User: A protein surface that mixes greasy side chains with acidic loops poses a chemical problem: a binder must cover the hydrocarbon without stranding the charges. My target is the toxin RelG, and the binder is an antibody Fv, numbered sequentially along each chain.

Target: MTWKVEYLASAAKSFKKIDPQHRRRIRAYLEERVVSLDHPRQLGKPLRGELTEFWRYRVGDYRIICQIQDDRLVVLVVRAAHRKDVYEG

Starting design: VH: QVQLQQSGSEMARPGASVKLPCKASGDTFDKALFHWVKQRHGHGPEWIGNIAPLINFINYAEKFKNKVTLTVDRSSRTVYMHLSRLTSEDSAVYYCTRANEGAGLAYWGQGTSLTVSS VL: DILMTQTPLSLPVSLGDQASISCRSSQNLLNIKGDYDLEWYLQRPGQSPKLLIYKASNRDSGVPDRFSGSGSGTDFTLKISRVEAEDLGIYYCFQSKTLPKTFGGGTKLEIK

In silico complex, binder last:
Amino acid sequence: MTWKVEYLASAAKSFKKIDPQHRRRIRAYLEERVVSLDHPRQLGKPLRGELTEFWRYRVGDYRIICQIQDDRLVVLVVRAAHRKDVYEG
Amino acid sequence: QVQLQQSGSEMARPGASVKLPCKASGDTFDKALFHWVKQRHGHGPEWIGNIAPLINFINYAEKFKNKVTLTVDRSSRTVYMHLSRLTSEDSAVYYCTRANEGAGLAYWGQGTSLTVSS
Amino acid sequence: DILMTQTPLSLPVSLGDQASISCRSSQNLLNIKGDYDLEWYLQRPGQSPKLLIYKASNRDSGVPDRFSGSGSGTDFTLKISRVEAEDLGIYYCFQSKTLPKTFGGGTKLEIK
Repeated sequence: MTWKVEYLASAAKSFKKIDPQHRRRIRAYLEERVVSLDHPRQLGKPLRGELTEFWRYRVGDYRIICQIQDDRLVVLVVRAAHRKDVYEG
Repeated sequence: QVQLQQSGSEMARPGASVKLPCKASGDTFDKALFHWVKQRHGHGPEWIGNIAPLINFINYAEKFKNKVTLTVDRSSRTVYMHLSRLTSEDSAVYYCTRANEGAGLAYWGQGTSLTVSS
Repeated sequence: DILMTQTPLSLPVSLGDQASISCRSSQNLLNIKGDYDLEWYLQRPGQSPKLLIYKASNRDSGVPDRFSGSGSGTDFTLKISRVEAEDLGIYYCFQSKTLPKTFGGGTKLEIK
């Protein structure tokens, strides 16, 4: 039928450490805006280089990195963190 | 000029662990997606998994999930494949490889030949 | 897992012959962008695999135009219009649509 949101196990753990108010905003954005359009790439932007299969969304000061799995119609959350912590190095 | 440097040969005993390096040169390490491939002598290649250092993303083929661990040392621009609880079935050439943007796996290391024997 | 089946397993040729190698996937390889996630590699003895074709029909940089890829859905073909000595080795198809990514079993191109 339609796109759905899933969480990589490590991302689910770190997501639960985010303040509940921010978690609700992030979940609502992903579930009600990103996947409801049947075009998850309509919002956000791709990462660069060899990582263009990954998509970045912005919710307040938080950044959510997802892998768009077209074959399963899944937006897989691989990382969710405050903008200063989302990238290594 | 993407280049991937691997060690030529590694030897190990059954039950041991080994850590295979893939040192990247060139200017795109922080945007890279490194893939690993196993090839046993006389057999076709098998995709093991990949690692994206920038976002600490790691993915494994199910077959290798309990055998392989991928890590990165960003300061040395080196990704590592760790193999545990070695058996003779782990004797193979192991390649690290990277894709062209939007294309296939265009850049390959020379491969590391791992021999597991008593 | 997507099974990739190559035929023939061995293809004896004379230099200058045309060669044709088949690859079948257990699932359709068409992605949402309308491309086929199918690649062809050549492995010469003692060497790493070398990318020849990506997205079923695009030659990688530096690959001679005697190599051509075609096909759709689950059926793909690599053709070599005039085989040269440097073309000898084992050819693998590879799907990158679905995890785990999988290789075919290989086709050995060798002299009669």

Model: The structures and binding effects here are computed rather than measured, and may be mistaken. Each design is compared with the baseline, the best one so far.

User: Take heavy Asn56→Asp with light Ile32→Val. Asn56 rests against target Glu88, and Ile32 against target Asp70. Tell me if these swaps compromise predicted binding.

Model: Yes, it is compromised. Val32 still meets Asp70, but Asp56 leaves Glu88, and heavy Leu54 trades its backbone hydrogen bond to Glu88 for one to target Arg79. Repulsion between the acids is a plausible cause.

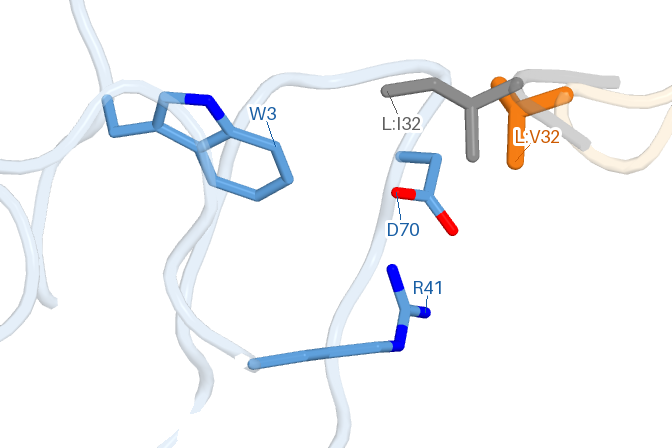
Light Ile32→Val near target Arg41 and Asp70, with the old side chain gray, the new one orange and target residues blue. Only one of the repeated predictions is pictured each time, with dashes for its possible hydrogen bonds; a bond that most other predictions lack is treated as absent in the text.

User: Now pair light Ile32→Val, beside target Asp70, with heavy Ala103→Gly, which has no stable contact. Is modelled binding preserved?

Model: Preserved and improved, so this becomes the baseline. Val32 keeps Asp70 and Gly103 stays free, leaving the gain unexplained by contacts. It does cast suspicion on Asp56 in the previous design.

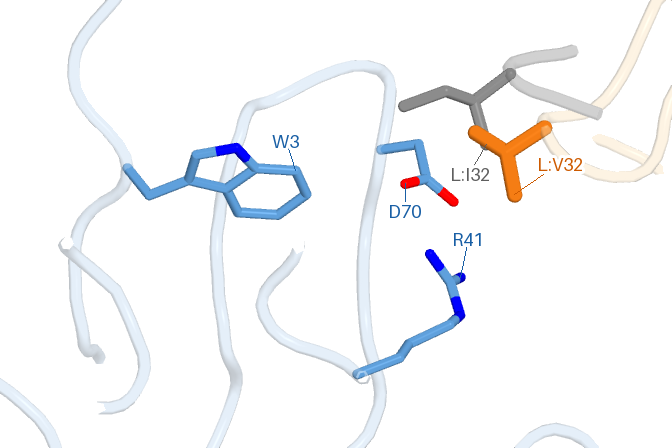
Light Ile32→Val near target Trp3, Arg41 and Asp70.

User: Heavy Lys31 bonds backbone to backbone with target Glu50, which heavy Ala99 grazes. Is the predicted effect of Lys31→Ser with Ala99→His positive, negative or null?

Model: Negative. Both contacts persist, so the cause is unclear. Removing a positive charge near an acidic loop may contribute.

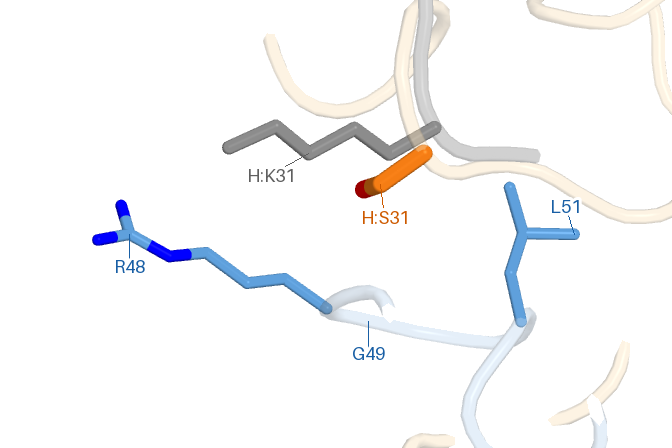
Heavy Lys31→Ser near target Arg48, Gly49 and Leu51.

User: Consider heavy Lys31→Gly with heavy Arg98→Asn. Lys31 has that backbone bond, and Arg98 forms a salt bridge with target Glu50. Does expected affinity fall or rise against the baseline?

Model: It falls. Gly31 keeps the backbone bond, while Asn98 offers Glu50 only a neutral hydrogen bond. Losing positive charge beside the carboxylate probably costs.

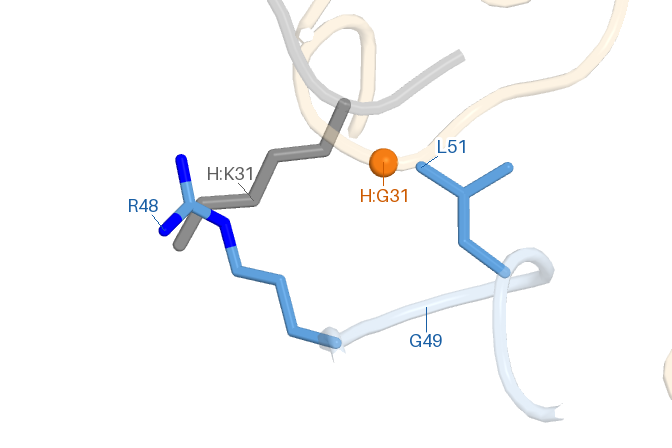
Heavy Lys31→Gly near target Arg48, Gly49 and Leu51.

User: Neither heavy Asn100 nor light Leu99 holds a lasting contact. Tell me whether Asn100→Ser with Leu99→Asn gains or loses predicted affinity.

Model: It gains, and both swaps join the baseline. Neither new residue settles against the target, so any benefit is probably indirect, perhaps through loop shape.

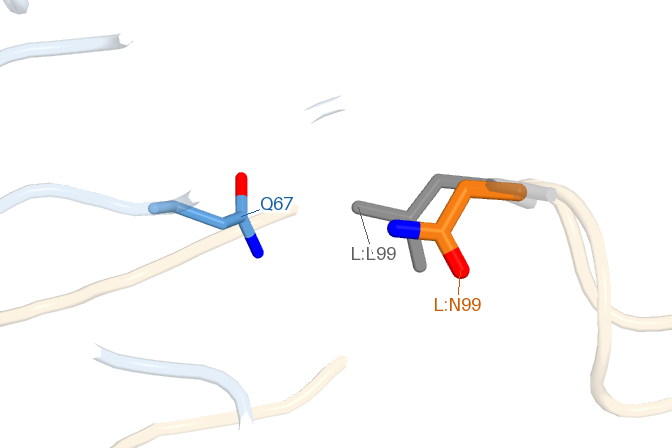
Light Leu99→Asn near target Gln67.

User: Heavy Leu33 makes a backbone hydrogen bond to target Glu50. Heavy Leu54 lies against target Leu51 and Tyr87, and bonds to Glu88's backbone. Do Leu33→Trp and Leu54→Arg compromise modelled binding?

Model: Yes, severely. Trp33 keeps its bond and reaches target Leu51 and Phe54, but Arg54 gives up leucine's contacts for target Leu47. Heavy Asn56 also releases Glu88. A charged side chain likely suits this greasy spot poorly.

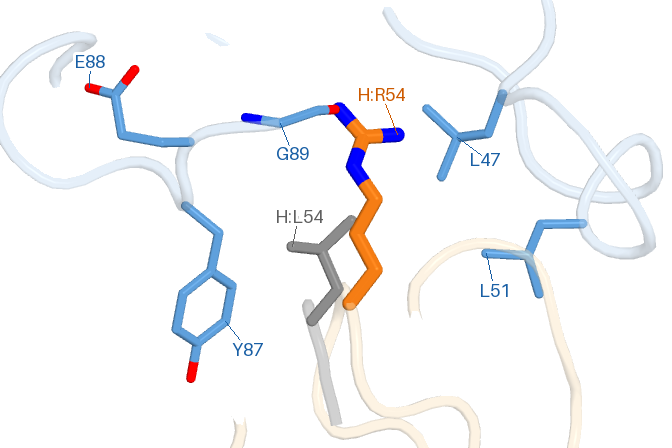
Heavy Leu54→Arg near target Leu47, Leu51, Tyr87 and Glu88.

User: Heavy Phe57 covers target Phe54, Gln67 and Val78, while heavy Ala99 skims Glu50. Is predicted binding preserved with Phe57→Val and Ala99→Phe?

Model: No, it's reduced. Val57 no longer reaches Gln67, Phe99 adds no real contact, and heavy Asn56 loses its hydrogen bond to Glu88. Valine may be too small to replace the ring.

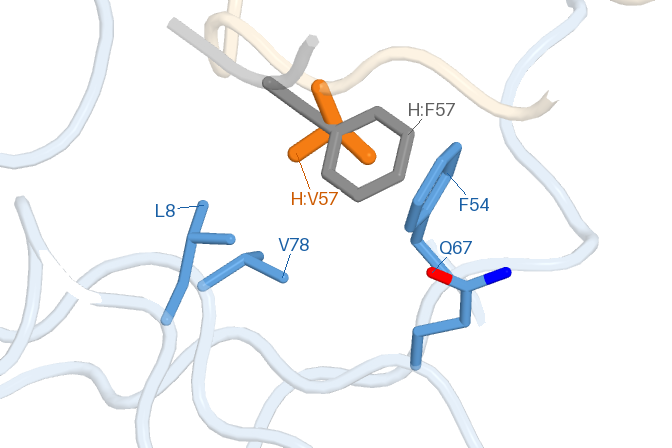
Heavy Phe57→Val near target Leu8, Phe54, Gln67 and Val78.

User: What about heavy Phe57→Ile, on that same patch, with light Thr98→His, where threonine brushes target Asp71? Is the computed effect positive, negative or null?

Model: Strongly negative. The complex has no reliable predicted arrangement, so new contacts can't be read. Losing the ring is a shared feature with the previous design, but His98 could also be responsible.

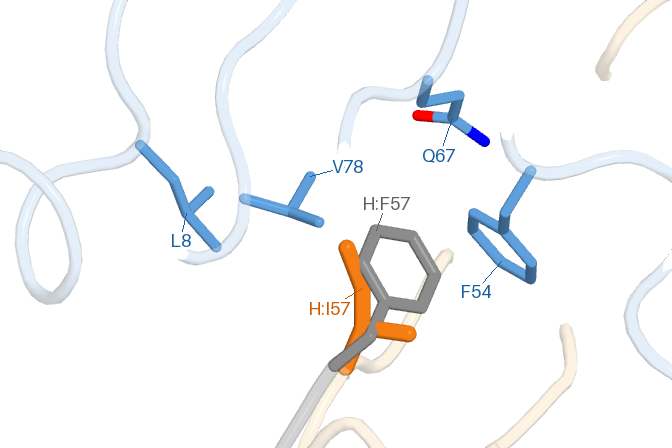
Heavy Phe57→Ile near target Leu8, Phe54, Gln67 and Val78.

User: Try heavy Leu33→Gly with heavy Phe57→Trp, changing the backbone partner of target Glu50 and the ring over target Phe54. Is affinity expected to fall or rise against the baseline?

Model: It falls steeply, again with no trustworthy placement. Glycine might loosen its loop, or tryptophan might crowd the patch.

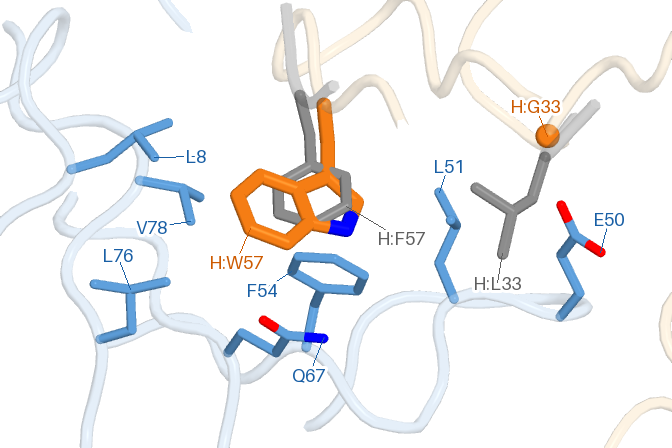
Heavy Phe57→Trp and Leu33→Gly near target Glu50, Leu51, Phe54 and Val78.

User: Heavy Ile55 nestles among target Leu47, Phe54, Ile65 and Tyr87, and light Thr98 brushes Asp71. Does Ile55→Val with Thr98→Ser gain or lose predicted affinity?

Model: It loses a great deal. Ser98 behaves like threonine, but Val55 misses Leu47 and Tyr87, and heavy Leu54 and Asn56 both lose their bonds to Glu88. The shorter side chain probably underfills the hollow and unsettles its neighbours.

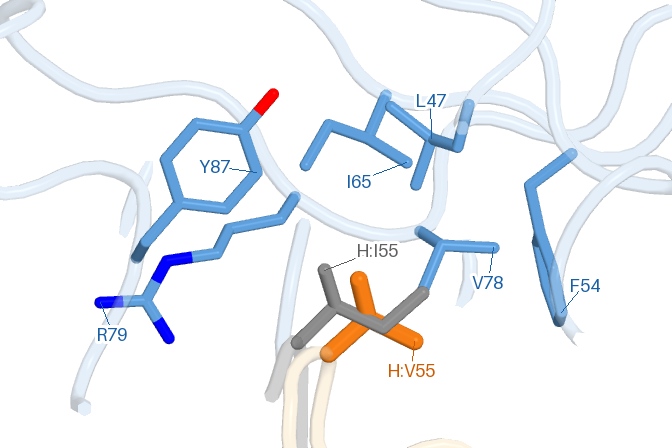
Heavy Ile55→Val near target Leu47, Phe54, Ile65 and Tyr87.

User: Heavy Leu54 contacts target Leu51, Tyr87 and Glu88, and light Val32 contacts Asp70. Tell me if Leu54→Ile with Val32→Leu compromises modelled binding.

Model: It does. Leu32 keeps Asp70, and Ile54 keeps Tyr87 and the Glu88 bond but misses Leu51. Branching closer to the backbone may fit less well here.

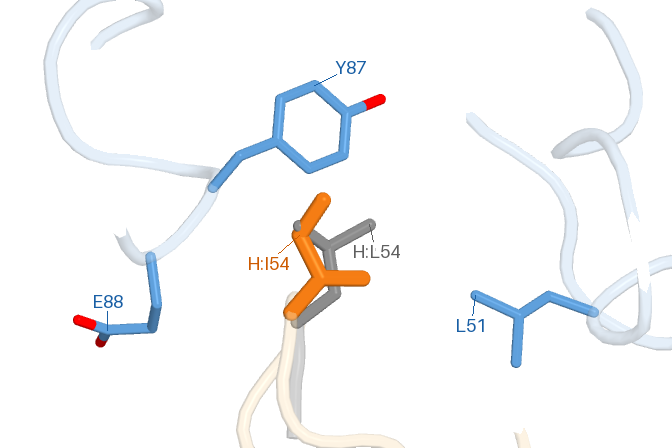
Heavy Leu54→Ile near target Leu51, Tyr87 and Glu88.

User: Heavy Ala32 lightly meets target Glu50 and Leu51, and heavy Pro53 just reaches Glu88. Is predicted binding preserved with Ala32→Ser and Pro53→His?

Model: No, it's greatly reduced. Ser32 changes little and His53 leans on Glu88, but heavy Asn56 loses Glu88 and heavy Lys31 loses its Glu50 bond. Proline's rigidity may help position the loop.

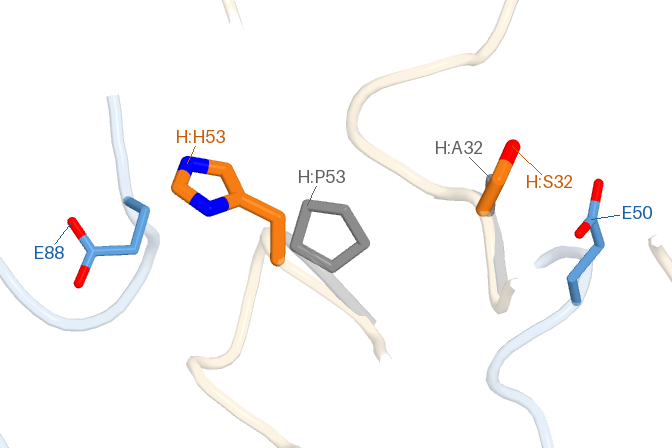
Heavy Ala32→Ser and Pro53→His near target Glu50 and Glu88.

User: Combine heavy Ala32→His, at the edge of target Glu50 and Leu51, with heavy Leu54→Ile, against Leu51 and Tyr87. Is the modelled effect positive, negative or null?

Model: Strongly negative. Ile54 again misses Leu51. His32 hydrogen-bonds to Glu50, but heavy Arg98's salt bridge disappears, as does heavy Asn56's bond to Glu88. Histidine may be displacing a better partner for Glu50.

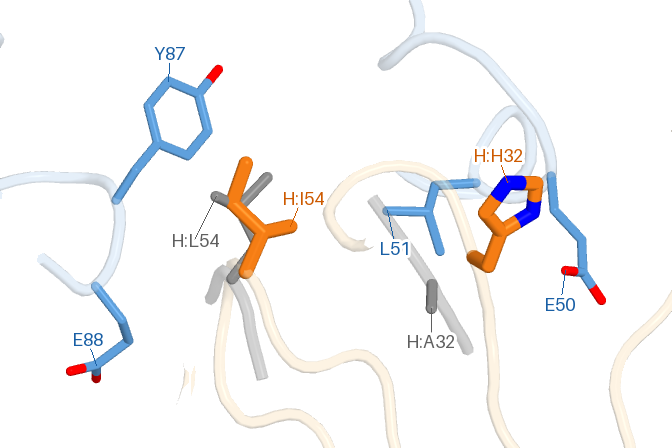
Heavy Leu54→Ile and Ala32→His near target Glu50, Leu51, Tyr87 and Glu88.

User: At those same positions flanking target Leu51, does heavy Ala32→Phe with Leu54→Phe lose or gain expected affinity?

Model: It loses heavily, and no dependable binding geometry emerges. Crowding by the rings is plausible, though no contacts confirm it.

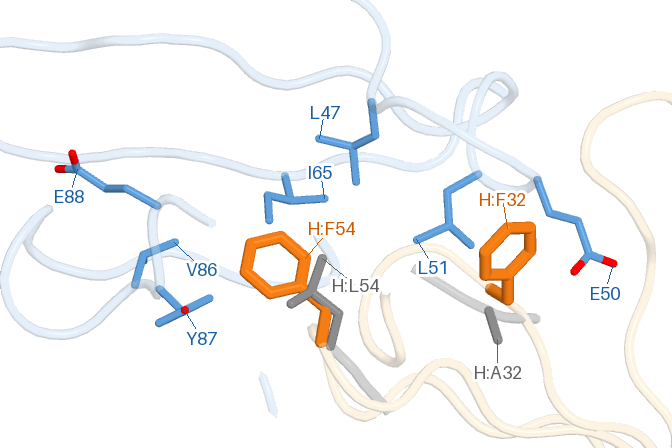
Heavy Leu54→Phe and Ala32→Phe near target Glu50, Leu51, Tyr87 and Glu88.

User: Heavy Leu33 and Arg98 hold target Glu50 by backbone bond and salt bridge, respectively. Does Leu33→Phe with Arg98→Trp gain or lose predicted affinity?

Model: It loses. Phe33 reaches target Leu51, Glu53 and Phe54, and Trp98 lies against Glu50, but both polar links vanish. Heavy Glu101 gains a backbone bond to Glu50 while bringing like charges close. Extra packing apparently can't replace the charge pairing.

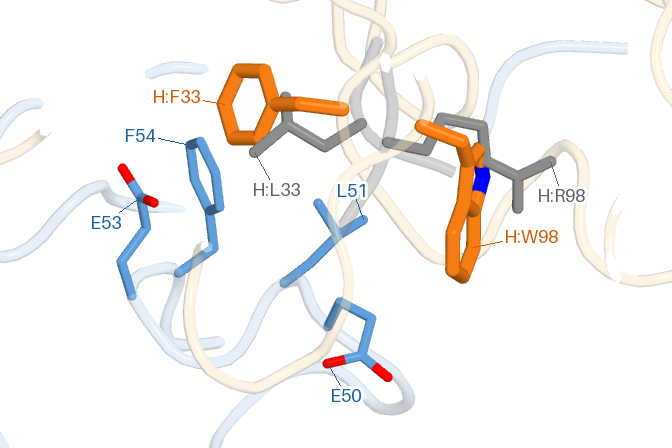
Heavy Leu33→Phe and Arg98→Trp near target Glu50, Leu51, Glu53 and Phe54.

User: Heavy Thr28 sits at the fringe of target Glu50, Arg98's salt-bridge partner. Do heavy Thr28→Asp and Arg98→Tyr compromise computed binding?

Model: Yes, badly, leaving the complex's arrangement uncertain. Adding an acid and removing a base near Glu50 probably makes the local charge unfavorable.

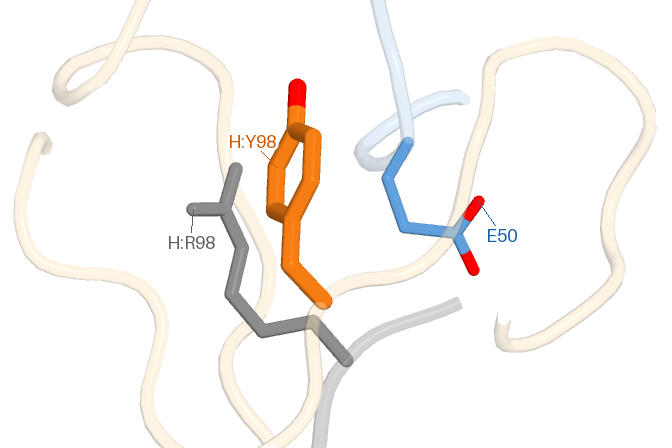
Heavy Arg98→Tyr near target Glu50.

User: Heavy Gly104 has no persistent contact, and light Val32 touches target Asp70. Is predicted binding preserved with Gly104→Gln and Val32→Tyr?

Model: Preserved and improved, making a new baseline. Tyr32 rests against target Arg41 and Trp55 instead, while Gln104 stays free. Heavy Leu33 gains target Leu51 and heavy Glu101 gains Gly49, although heavy Lys31's backbone bond goes. An aromatic ring suits arginine and tryptophan neighbours, but its contribution isn't isolated.

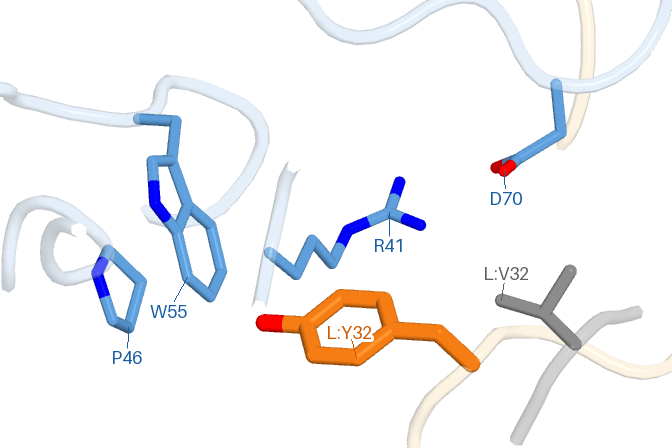
Light Val32→Tyr near target Arg41, Pro46, Trp55 and Asp70.

User: Heavy Ile55 now touches target Phe54, Ile65 and Tyr87, and heavy Ala99 skims Glu50. Is the modelled effect of Ile55→Met with Ala99→Gly positive, negative or null?

Model: Negative. Gly99 still skims Glu50. Met55 adds target Leu51 and Val78 but drops Tyr87, and heavy Leu54 and Asn56 lose their Glu88 bonds. As with valine, this suggests isoleucine's shape helps hold the target loop in place.

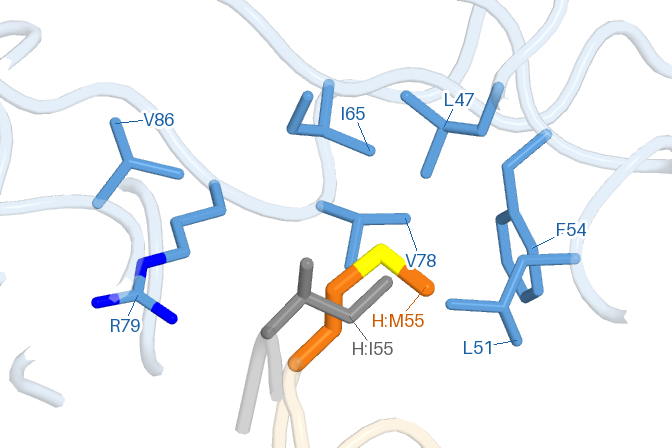
Heavy Ile55→Met near target Leu51, Phe54, Ile65 and Val78.

User: Which design comes out best overall?

Model: The one carrying heavy Asn100→Ser, Ala103→Gly and Gly104→Gln, with light Ile32→Tyr and Leu99→Asn. Its predicted binding is far better than the start's, and its interface is modelled with confidence.

Final design: VH: QVQLQQSGSEMARPGASVKLPCKASGDTFDKALFHWVKQRHGHGPEWIGNIAPLINFINYAEKFKNKVTLTVDRSSRTVYMHLSRLTSEDSAVYYCTRASEGGQLAYWGQGTSLTVSS VL: DILMTQTPLSLPVSLGDQASISCRSSQNLLNYKGDYDLEWYLQRPGQSPKLLIYKASNRDSGVPDRFSGSGSGTDFTLKISRVEAEDLGIYYCFQSKTNPKTFGGGTKLEIK

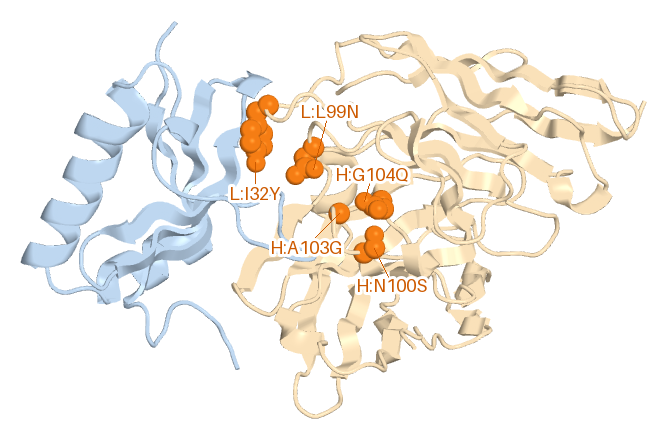
The whole final complex, with the target pale blue, the binder pale orange and side chains that differ from the start as orange spheres.

User: So what does this target want from a binder?

Model: The predictions favor a closely fitted hydrophobic core: heavy Leu54 against target Leu51 and Tyr87, heavy Ile55 against target Phe54, Ile65 and Tyr87, and heavy Phe57 over target Leu8, Phe54 and Val78.

Around it, they favor partners for the acids. Heavy Arg98 and the backbone of heavy Leu33 hold target Glu50, heavy Asn56 and the backbone of heavy Leu54 hold target Glu88, and light Lys101 pairs with target Glu53. At the rim, they favor an aromatic at light 32, against target Arg41 and Trp55, and the gains all include swaps in heavy-chain loop residues with no steady contact.

They disfavor reshaping the core, replacing heavy Pro53 or Arg98, enlarging heavy Ala32, and placing acids near target Glu50 or Glu88. Since the swaps come in pairs, each single-position preference remains an inference.